# Tuning an antibody Fv against a GntR-family regulator

The binder covered a patch of helices, short strands and loops on a GntR-family transcriptional regulator from Erysipelothrix. This surface was largely charged and polar, with a few hydrophobic side chains on the helices. All structures and outcomes below came from a structural model, so they are plausible predictions that have not been checked by experiment.

Target sequence: MSLKNSSVAIYRQIIEYFELEIASGRLKAGDRIESIRALALFFKVNPNTVQKALNELERDGLIETDRTNGKFVTDKKDIIKKLRSELGRRYSVVFVEKTKTLGLDLEETLSLLKHEWEVGKDE

Starting Fv: VH: QITLKESGPTLVKPTQTLTLTCTFSGFSLSSDGVEFSWIRQPPGKALEWLASINSKDIKANNPSLKSRLTVTKDTSKNQVVLTMTNMDPVDTATYYCARMGEYIEEYGEFNIWGQGTLVTVSS VL: DIQMTQSPSSLSTSVGDRVTITCRASQDIIKYLAWYQQKPGKAPKLLIYAADLLASGVASRFSGSGSGTDFTFTISSLQPEDVATYFCQQDVVYPLTFGQGTKLEIK

Structure prediction before any mutation:
Amino acid sequence: MSLKNSSVAIYRQIIEYFELEIASGRLKAGDRIESIRALALFFKVNPNTVQKALNELERDGLIETDRTNGKFVTDKKDIIKKLRSELGRRYSVVFVEKTKTLGLDLEETLSLLKHEWEVGKDE
Amino acid sequence: QITLKESGPTLVKPTQTLTLTCTFSGFSLSSDGVEFSWIRQPPGKALEWLASINSKDIKANNPSLKSRLTVTKDTSKNQVVLTMTNMDPVDTATYYCARMGEYIEEYGEFNIWGQGTLVTVSS
Amino acid sequence: DIQMTQSPSSLSTSVGDRVTITCRASQDIIKYLAWYQQKPGKAPKLLIYAADLLASGVASRFSGSGSGTDFTFTISSLQPEDVATYFCQQDVVYPLTFGQGTKLEIK
């Protein structure tokens, strides 16, 4: 995988990758995090950048370190639920900002959102 | 007991392709947190890492040799195979397979080694 | 690529002496460093991993320290069976790289 957004720091992009993988359930509670060298290869970045990202994920409680068994996704459901809510909030802020720029009011925006939520089921 | 054993030709001619097989027992290659590496040592010289493959099929090759190296695994046979093309007399070395204990692990250490096989490249 | 430089290249000392070997990485490797012992005709044997953790079954006279770029391997009291070549190795990034080795002999 190659990180391509030059406006966001590389370690931040790694954090956001893992946040989405955890919040979506593609990385499940208790799943093992790959080694620093494997992640550096995967992201094509310096291992210190990977370490910085993992330290922040651990500081936020999303991953945990067992010195014998390595790093794992937290099994604390409340933390994962909070993460999912926070990501939902972040996406909503961007969506609202962009729709306001287009001149859409709240009612128009809600109607559009409801329609797109029902993808493949147009009524 | 975990064991690793290298097998393959001990004498090859320049330009020939070397194929070495590492056969292991006492654990499953499909186990999470396991990485295999091929490492060589020319007589009287330092160890040189060649290639690695882990349980999730993440592979890495030494970039100085990368076009010459292929590493594959056969989980059903408990084997890891190294193929190295265009052999030259400077490639004369003892070739080792080694298991890296990613399970313990964000620290990769080669805790189990095969006995090694000397491969001589000579006309 | 991260280059690993060991010092000294060889060392001759007496049984019971303290032995110190250093390893310098060309880039920050945090604590992703291992030390191996290798006797002639044998595969390397892991002694120290994570810069300072003793591998299972390894004698307590062996120890390691350091982080970042500068690392030290120590034998607190040299024994006759410790005659070997010792290597450091970084495992933080591919390609995995080894020091050139330190040949240890007894006077």
């Amino acid at each position: 995988m190659s990180l391509k957004n030059s406006s966001v720091a590389i370690y931040r992009q790694i954090i956001e990758y893992f946040e989405l993988e955890i919040a979506s359930g593609r990385l499940k509670a208790g799943d093992r995090i790959e080694s620093i060298r494997a992640l550096a290869l995967f992201f094509k970045v310096n291992p210190n950048t990977v370490q910085k990202a993992l330290n922040e994920l651990e500081r936020d409680g999303l991953i945990e370190t067992d010195r014998t068994n390595g790093k794992f996704v937290t099994d604390k459901k409340d933390i994962i639920k909070k993460l999912r809510s926070e990501l939902g909030r972040r996406y909503s802020v961007v969506f609202v900002e962009k729709t306001k720029t287009l001149g859409l009011d709240l009612e128009e925006t809600l109607s559009l959102l409801k329609h797109e939520w029902e993808v493949g089921k147009d009524e | 007991q975990i064991t690793l054993k290298e097998s393959g030709p001990t004498l090859v001619k320049p330009t020939q392709t070397l194929t070495l097989t590492c056969t292991f027992s006492g654990f499953s290659l499909s186990s999470d947190g396991v990485e295999f590496s091929w490492i060589r040592q020319p007589p009287g010289k330092a160890l040189e890492w060649l290639a690695s493959i882990n349980s999730k099929d993440i592979k890495a090759n030494n970039p100085s040799l990368k076009s010459r190296l292929t590493v594959t695994k056969d989980t059903s046979k408990n084997q890891v195979v190294l193929t190295m093309t265009n052999m030259d007399p400077v490639d004369t070395a003892t070739y080792y397979c080694a298991r890296m204990g990613e399970y313990i692990e964000e620290y990769g250490e080669f805790n189990i080694w095969g006995q090694g096989t000397l491969v001589t490249v000579s006309s | 690529d991260i280059q690993m430089t060991q010092s000294p290249s060889s060392l001759s000392t007496s049984v019971g002496d303290r032995v110190t070997i250093t390893c310098r990485a060309s880039q920050d490797i945090i604590k992703y460093l291992a030390w191996y012992q290798q006797k002639p005709g044998k595969a390397p044997k892991l002694l120290i991993y994570a810069a300072d953790l003793l591998a299972s079954g390894v004698a307590s006279r062996f120890s390691g320290s350091g982080s970042g770029t500068d690392f030290t391997f120590t034998i607190s009291s040299l024994q006759p069976e410790d005659v070997a070549t010792y290597f450091c190795q970084q495992d933080v990034v591919y390609p995995l790289t080894f020091g050139q080795g330190t040949k240890l002999e007894i006077k």

Numbering is sequential along each chain and follows no antibody scheme. Binder residues are marked heavy or light, and all others belong to the target. Each round was compared with the parent sequence, meaning the best design up to that point.

## Round 1: heavy Ile58His

Heavy Ile58 in CDR-H2 rested against target Glu34. Swapping it for histidine was predicted to impair binding, and the parent sequence stayed. The variant could not be placed reliably on the target, but a polar ring may have fitted this spot less well than an aliphatic side chain.

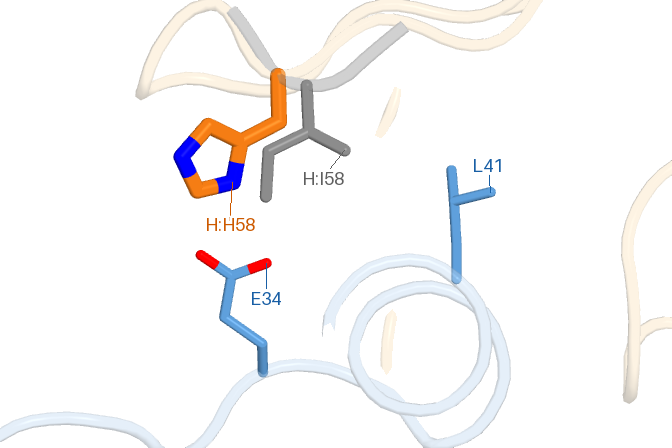
Heavy Ile58His, with the old side chain in gray, the new one in orange, and target Glu34 and Leu41 in blue. Here and below, any dashes link polar atoms that lie close in one sampled model; the text goes by what most predictions agree on, which may be fewer bonds.

## Round 2: heavy Gly33Gln + Glu35Gln + Ile58Lys

In CDR-H1, heavy Gly33 grazed target Arg32 and heavy Glu35 formed a salt bridge with Arg37, while heavy Ile58 lay against Glu34. The three swaps gave a predicted loss and were dropped. No dependable pose emerged. Neutralizing the partner of Arg37 was a plausible cause, though the other swaps could have contributed.

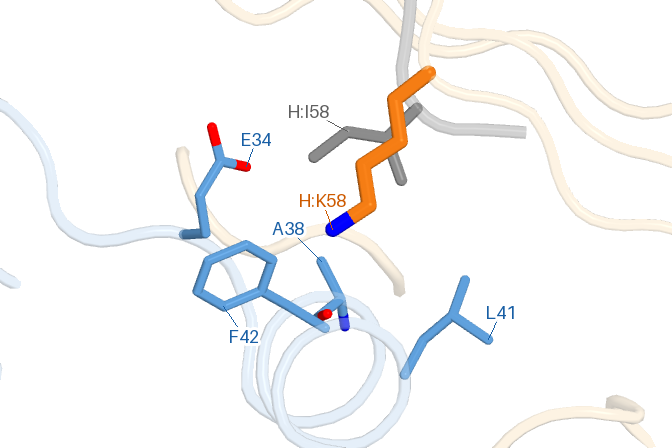
Heavy Ile58Lys, laid onto the earlier design's pose, with target Glu34, Ala38, Leu41 and Phe42.

## Round 3: heavy Tyr107Glu

Heavy Tyr107 in CDR-H3 had no consistent contact with the target. The glutamate variant was expected to be a stronger binder and became the parent sequence.

The glutamate found no steady partner either. Elsewhere, light Tyr32 gained packing against target Gln51, and heavy Asp32 came near the like-charged target Asp31. These mixed changes did not clearly explain the result.

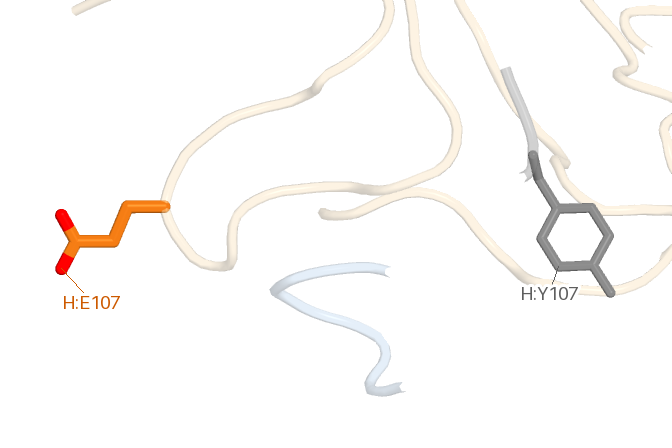
Heavy Tyr107Glu, with the old binder laid onto the new pose and no target residue close enough to draw.

## Round 4: heavy Phe36Val + light Asp91Asn + light Val92Ile

Heavy Phe36 in CDR-H1 made no lasting target contact. In CDR-L3, light Asp91 held target Arg37 through a salt bridge and a backbone hydrogen bond, and light Val92 leaned on Pro47. This combination was predicted to be harmful and was not kept. Its pose was uncertain, so the loss of a negative charge beside Arg37 was only one possible explanation.

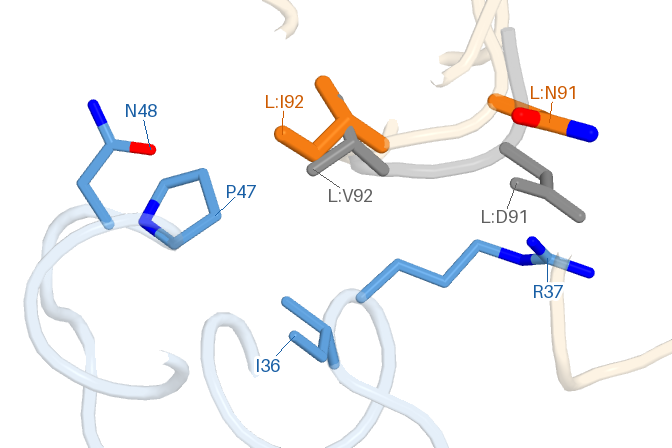
Light Val92Ile and Asp91Asn with target Ile36, Arg37, Pro47 and Asn48.

## Round 5: heavy Glu35Asp

This swap shortened heavy Glu35, a salt-bridge partner of target Arg37, by one methylene. The result was a large predicted loss, and glutamate stayed. The model gave no trustworthy complex. Since the charge was unchanged, the carboxylate probably needed glutamate's reach to meet the arginine.

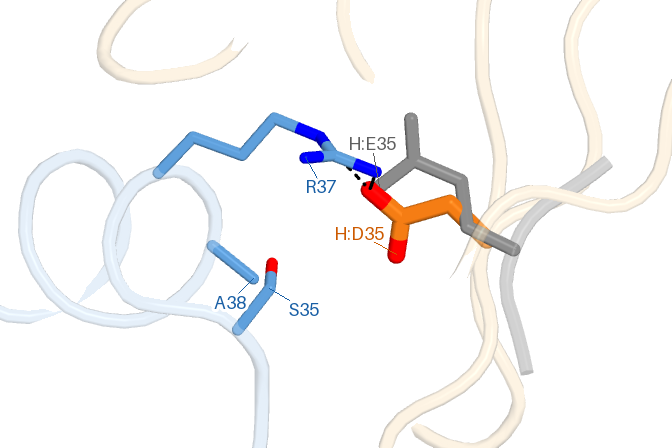
Heavy Glu35Asp with target Ser35, Arg37 and Ala38.

## Round 6: heavy Lys56Arg

Heavy Lys56 in CDR-H2 lay against target Glu34 and formed a salt bridge with it. Arginine was predicted to be harmless but no better, so the parent sequence stood. It kept both interactions and added a hydrogen bond to the backbone of target Arg32. With lysine already pairing the charge, there may have been little to gain.

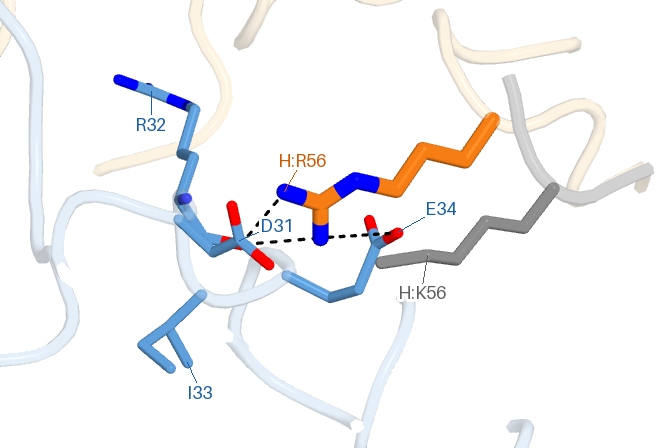
Heavy Lys56Arg with target Asp31, Arg32, Ile33 and Glu34.

## Round 7: light Ile30Thr

Light Ile30 in CDR-L1 sat against target Asn48 and Gln51. With threonine there, the Fv was expected to be a much weaker binder, and the swap was discarded. No reliable pose was found. Threonine keeps the branching but is smaller and more polar, so it likely covered this helix face less well.

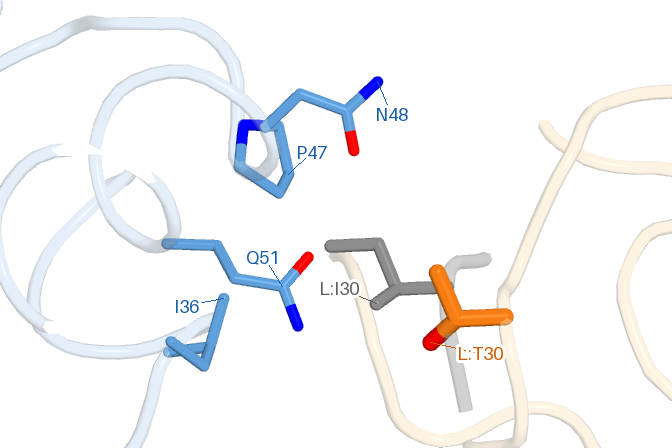
Light Ile30Thr with target Ile36, Pro47, Asn48 and Gln51.

## Round 8: heavy Asp32Ile + heavy Gly101Asp + light Tyr32Phe

Heavy Asp32 lay near the target's acidic Asp31 and Glu34, and heavy Gly101 in CDR-H3 brushed Arg37. Light Tyr32 in CDR-L1 packed against Ile36 and Gln51 and hydrogen-bonded to the latter.

Together the swaps were predicted to impair binding severely, and none was kept. The new contacts could not be established. Phenylalanine lacks tyrosine's hydrogen-bonding hydroxyl, which may have mattered, but no single swap could be blamed.

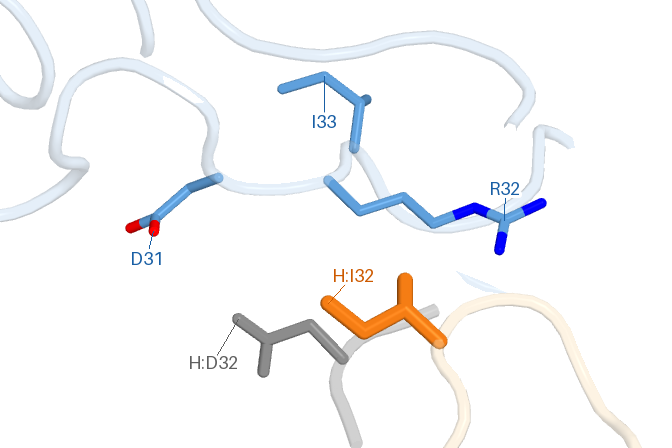
Heavy Asp32Ile with target Asp31, Arg32 and Ile33.

## Round 9: light Ile30Gln

Glutamine replaced light Ile30 at its contact with target Asn48 and Gln51. A large predicted loss followed, leaving the parent sequence unchanged. The model did not settle on a binding mode. An amide could in principle hydrogen-bond to these neighbors, but compact nonpolar packing seemed to be worth more.

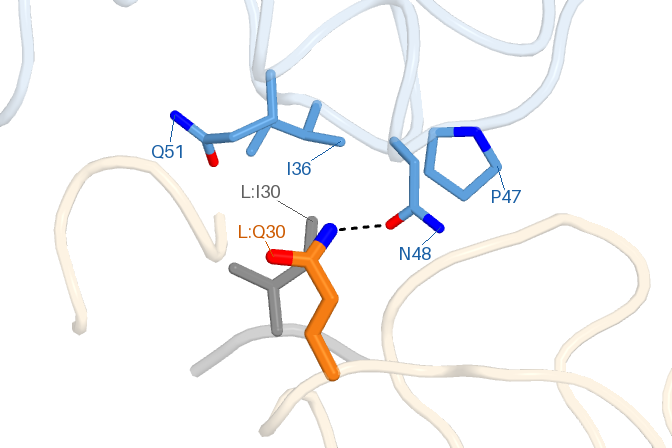
Light Ile30Gln with target Ile36, Pro47, Asn48 and Gln51.

## Round 10: light Ile30Phe

This swap put an aromatic ring where light Ile30 met Asn48 and Gln51. It was predicted to be very harmful, and isoleucine remained. Again the pose was unresolved. Taken with threonine and glutamine, this suggested that the site needed isoleucine's shape as well as its hydrophobicity.

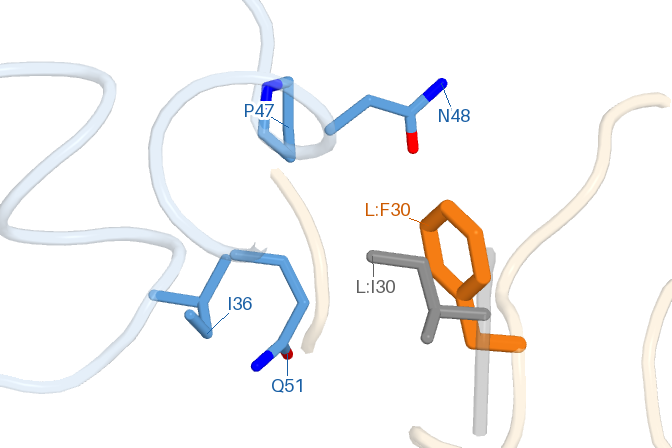
Light Ile30Phe with target Ile36, Pro47, Asn48 and Gln51.

## Round 11: light Leu96Thr

Light Leu96 in CDR-L3 made only glancing contact with target Arg37. The threonine variant was expected to be a far weaker binder and was set aside. It had no convincing pose, and so slight a contact did not explain the loss. This position commonly packs between the heavy and light domains, so leucine may have supported the residues around Arg37.

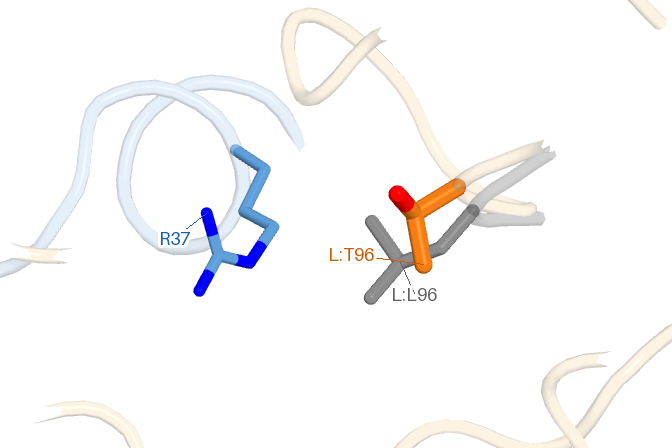
Light Leu96Thr, laid onto the earlier design's pose, with target Arg37.

## Round 12: heavy Asp32Thr + Glu105Arg + Glu106Asp

Heavy Asp32 sat near target Asp31 and Glu34. In CDR-H3, heavy Glu105 formed a salt bridge with Arg32, while heavy Glu106 had no regular partner. Predicted binding was essentially unchanged, and the swaps were not carried forward.

Heavy Thr32 skimmed Arg32, heavy Asp106 just reached Thr68, and heavy Arg105 made no steady contact. Light Tyr32 also lost its packing against Gln51. Relief of charge repulsion may have offset the lost salt bridge.

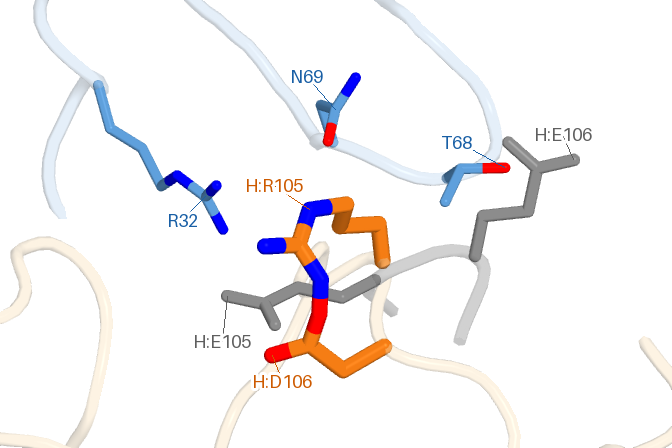
Heavy Glu105Arg and Glu106Asp with target Arg32, Thr68 and Asn69.

## Round 13: heavy Gly101Arg + heavy Glu106Met + light Val92Ile

Heavy Gly101 scarcely reached target Arg37, heavy Glu106 lacked a stable contact, and light Val92 rested on Pro47. These swaps produced a large predicted gain, and all three entered the parent sequence.

The pose shifted. Heavy Arg101 made a backbone hydrogen bond with Arg37, heavy Met106 packed against Gly70, and light Ile92 stayed on Pro47. Heavy Ile58 and heavy Tyr103 gained packing against Glu34, although heavy Glu102 also brought its like charge near that residue. Heavy Asp32 moved away from Asp31, heavy Tyr103 left Asn69, and light Tyr32 stopped packing against Gln51.

Methionine can lie close against the backbone that a glycine exposes, which may have helped reseat CDR-H3, but the credit belonged to the set as a whole.

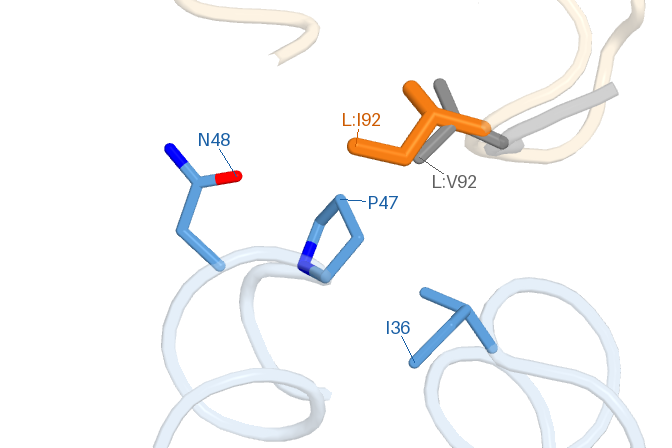
Light Val92Ile with target Ile36, Pro47 and Asn48.

## Round 14: heavy Tyr103Leu

Heavy Tyr103 in CDR-H3 spread across target Arg32, Glu34, Ser35, Gly70 and Lys71 and hydrogen-bonded to the Ile33 backbone. Leucine was predicted to be harmless, with no advantage, so tyrosine stayed. Leucine kept only the Ser35 contact, while heavy Glu105 gained packing against Lys71. That may have compensated, or the ring may have contributed less than its footprint implied.

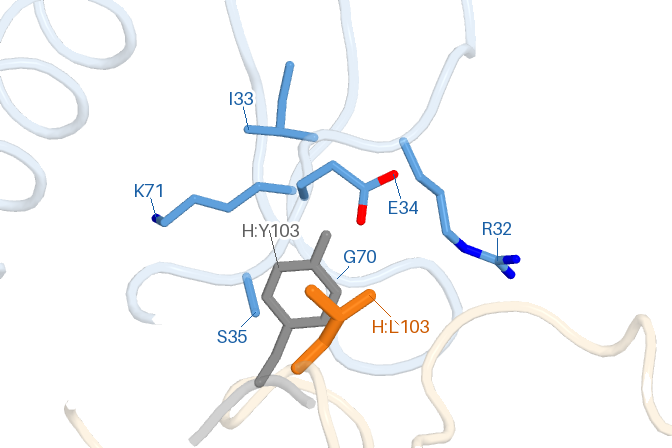
Heavy Tyr103Leu with target Arg32, Ile33, Glu34, Ser35, Gly70 and Lys71.

## Round 15: heavy Lys56Arg

In the current parent sequence, heavy Lys56 still touched target Glu34 but no longer formed a salt bridge. Arginine was predicted to improve binding and was adopted. It packed against Arg32 and Glu34 and restored the bridge, while heavy Met106 gained contact with Thr68. The same swap had been neutral in round 6, so arginine's longer reach probably paid off only once lysine had lost that pairing.

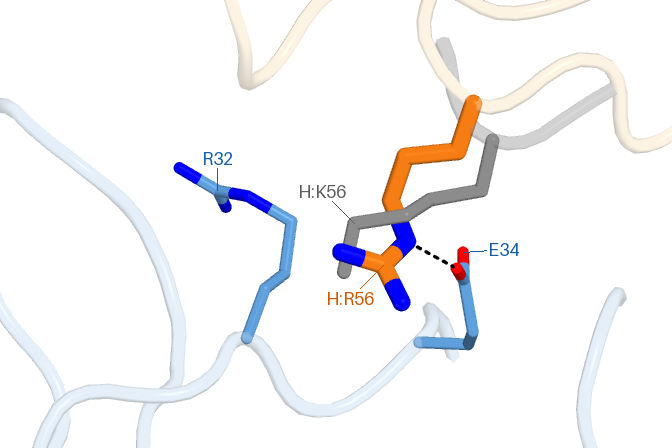
Heavy Lys56Arg with target Arg32 and Glu34.

## What this target wants from a binder

The best design came from round 15 and carried heavy Lys56Arg + Gly101Arg + Glu106Met + Tyr107Glu with light Val92Ile. Its interface was modelled with confidence, and it was expected to be a much stronger binder than the starting Fv.

Final Fv: VH: QITLKESGPTLVKPTQTLTLTCTFSGFSLSSDGVEFSWIRQPPGKALEWLASINSRDIKANNPSLKSRLTVTKDTSKNQVVLTMTNMDPVDTATYYCARMREYIEMEGEFNIWGQGTLVTVSS VL: DIQMTQSPSSLSTSVGDRVTITCRASQDIIKYLAWYQQKPGKAPKLLIYAADLLASGVASRFSGSGSGTDFTFTISSLQPEDVATYFCQQDIVYPLTFGQGTKLEIK

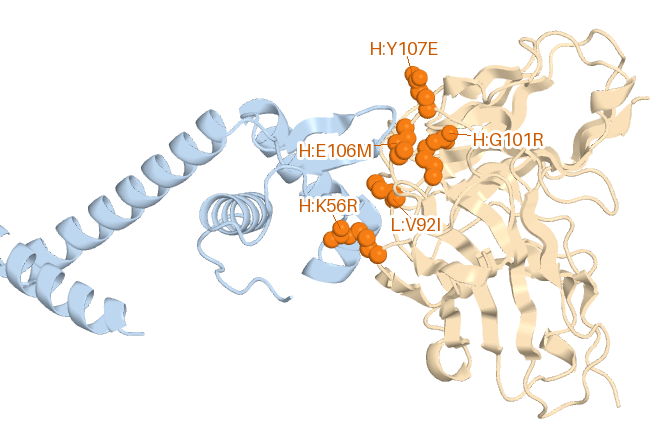
The final complex, with the target in pale blue, the binder in pale orange and side chains that differ from the start as orange spheres.

Around target Arg37, the predictions favored a full-length glutamate at heavy 35 and leucine at light 96. Light Asp91 and heavy Arg101 added backbone hydrogen bonds, and light Tyr94 covered Arg37 and Leu41. Against Asn48 and Gln51, the preferred fit was the branched, nonpolar light Ile30. Nearby, light Tyr32 hydrogen-bonded to Gln51, and light Ile92 and Val93 covered Pro47.

In the final pose, target Glu34 was best served by arginine at heavy 56, while heavy Asp32 paired with Arg32. Heavy Met106 lay along Thr68 to Gly70, flanked by salt bridges from heavy Glu105 to Lys71 and from heavy Glu107 to Arg67. Heavy 103 accepted either tyrosine or leucine.

The predictions argued against shortening heavy Glu35, placing polar or aromatic residues at light 30, and using threonine at light 96 or histidine at heavy 58. Neutralizing the acids beside Arg37 also looked unfavorable, although that was tested only alongside other swaps.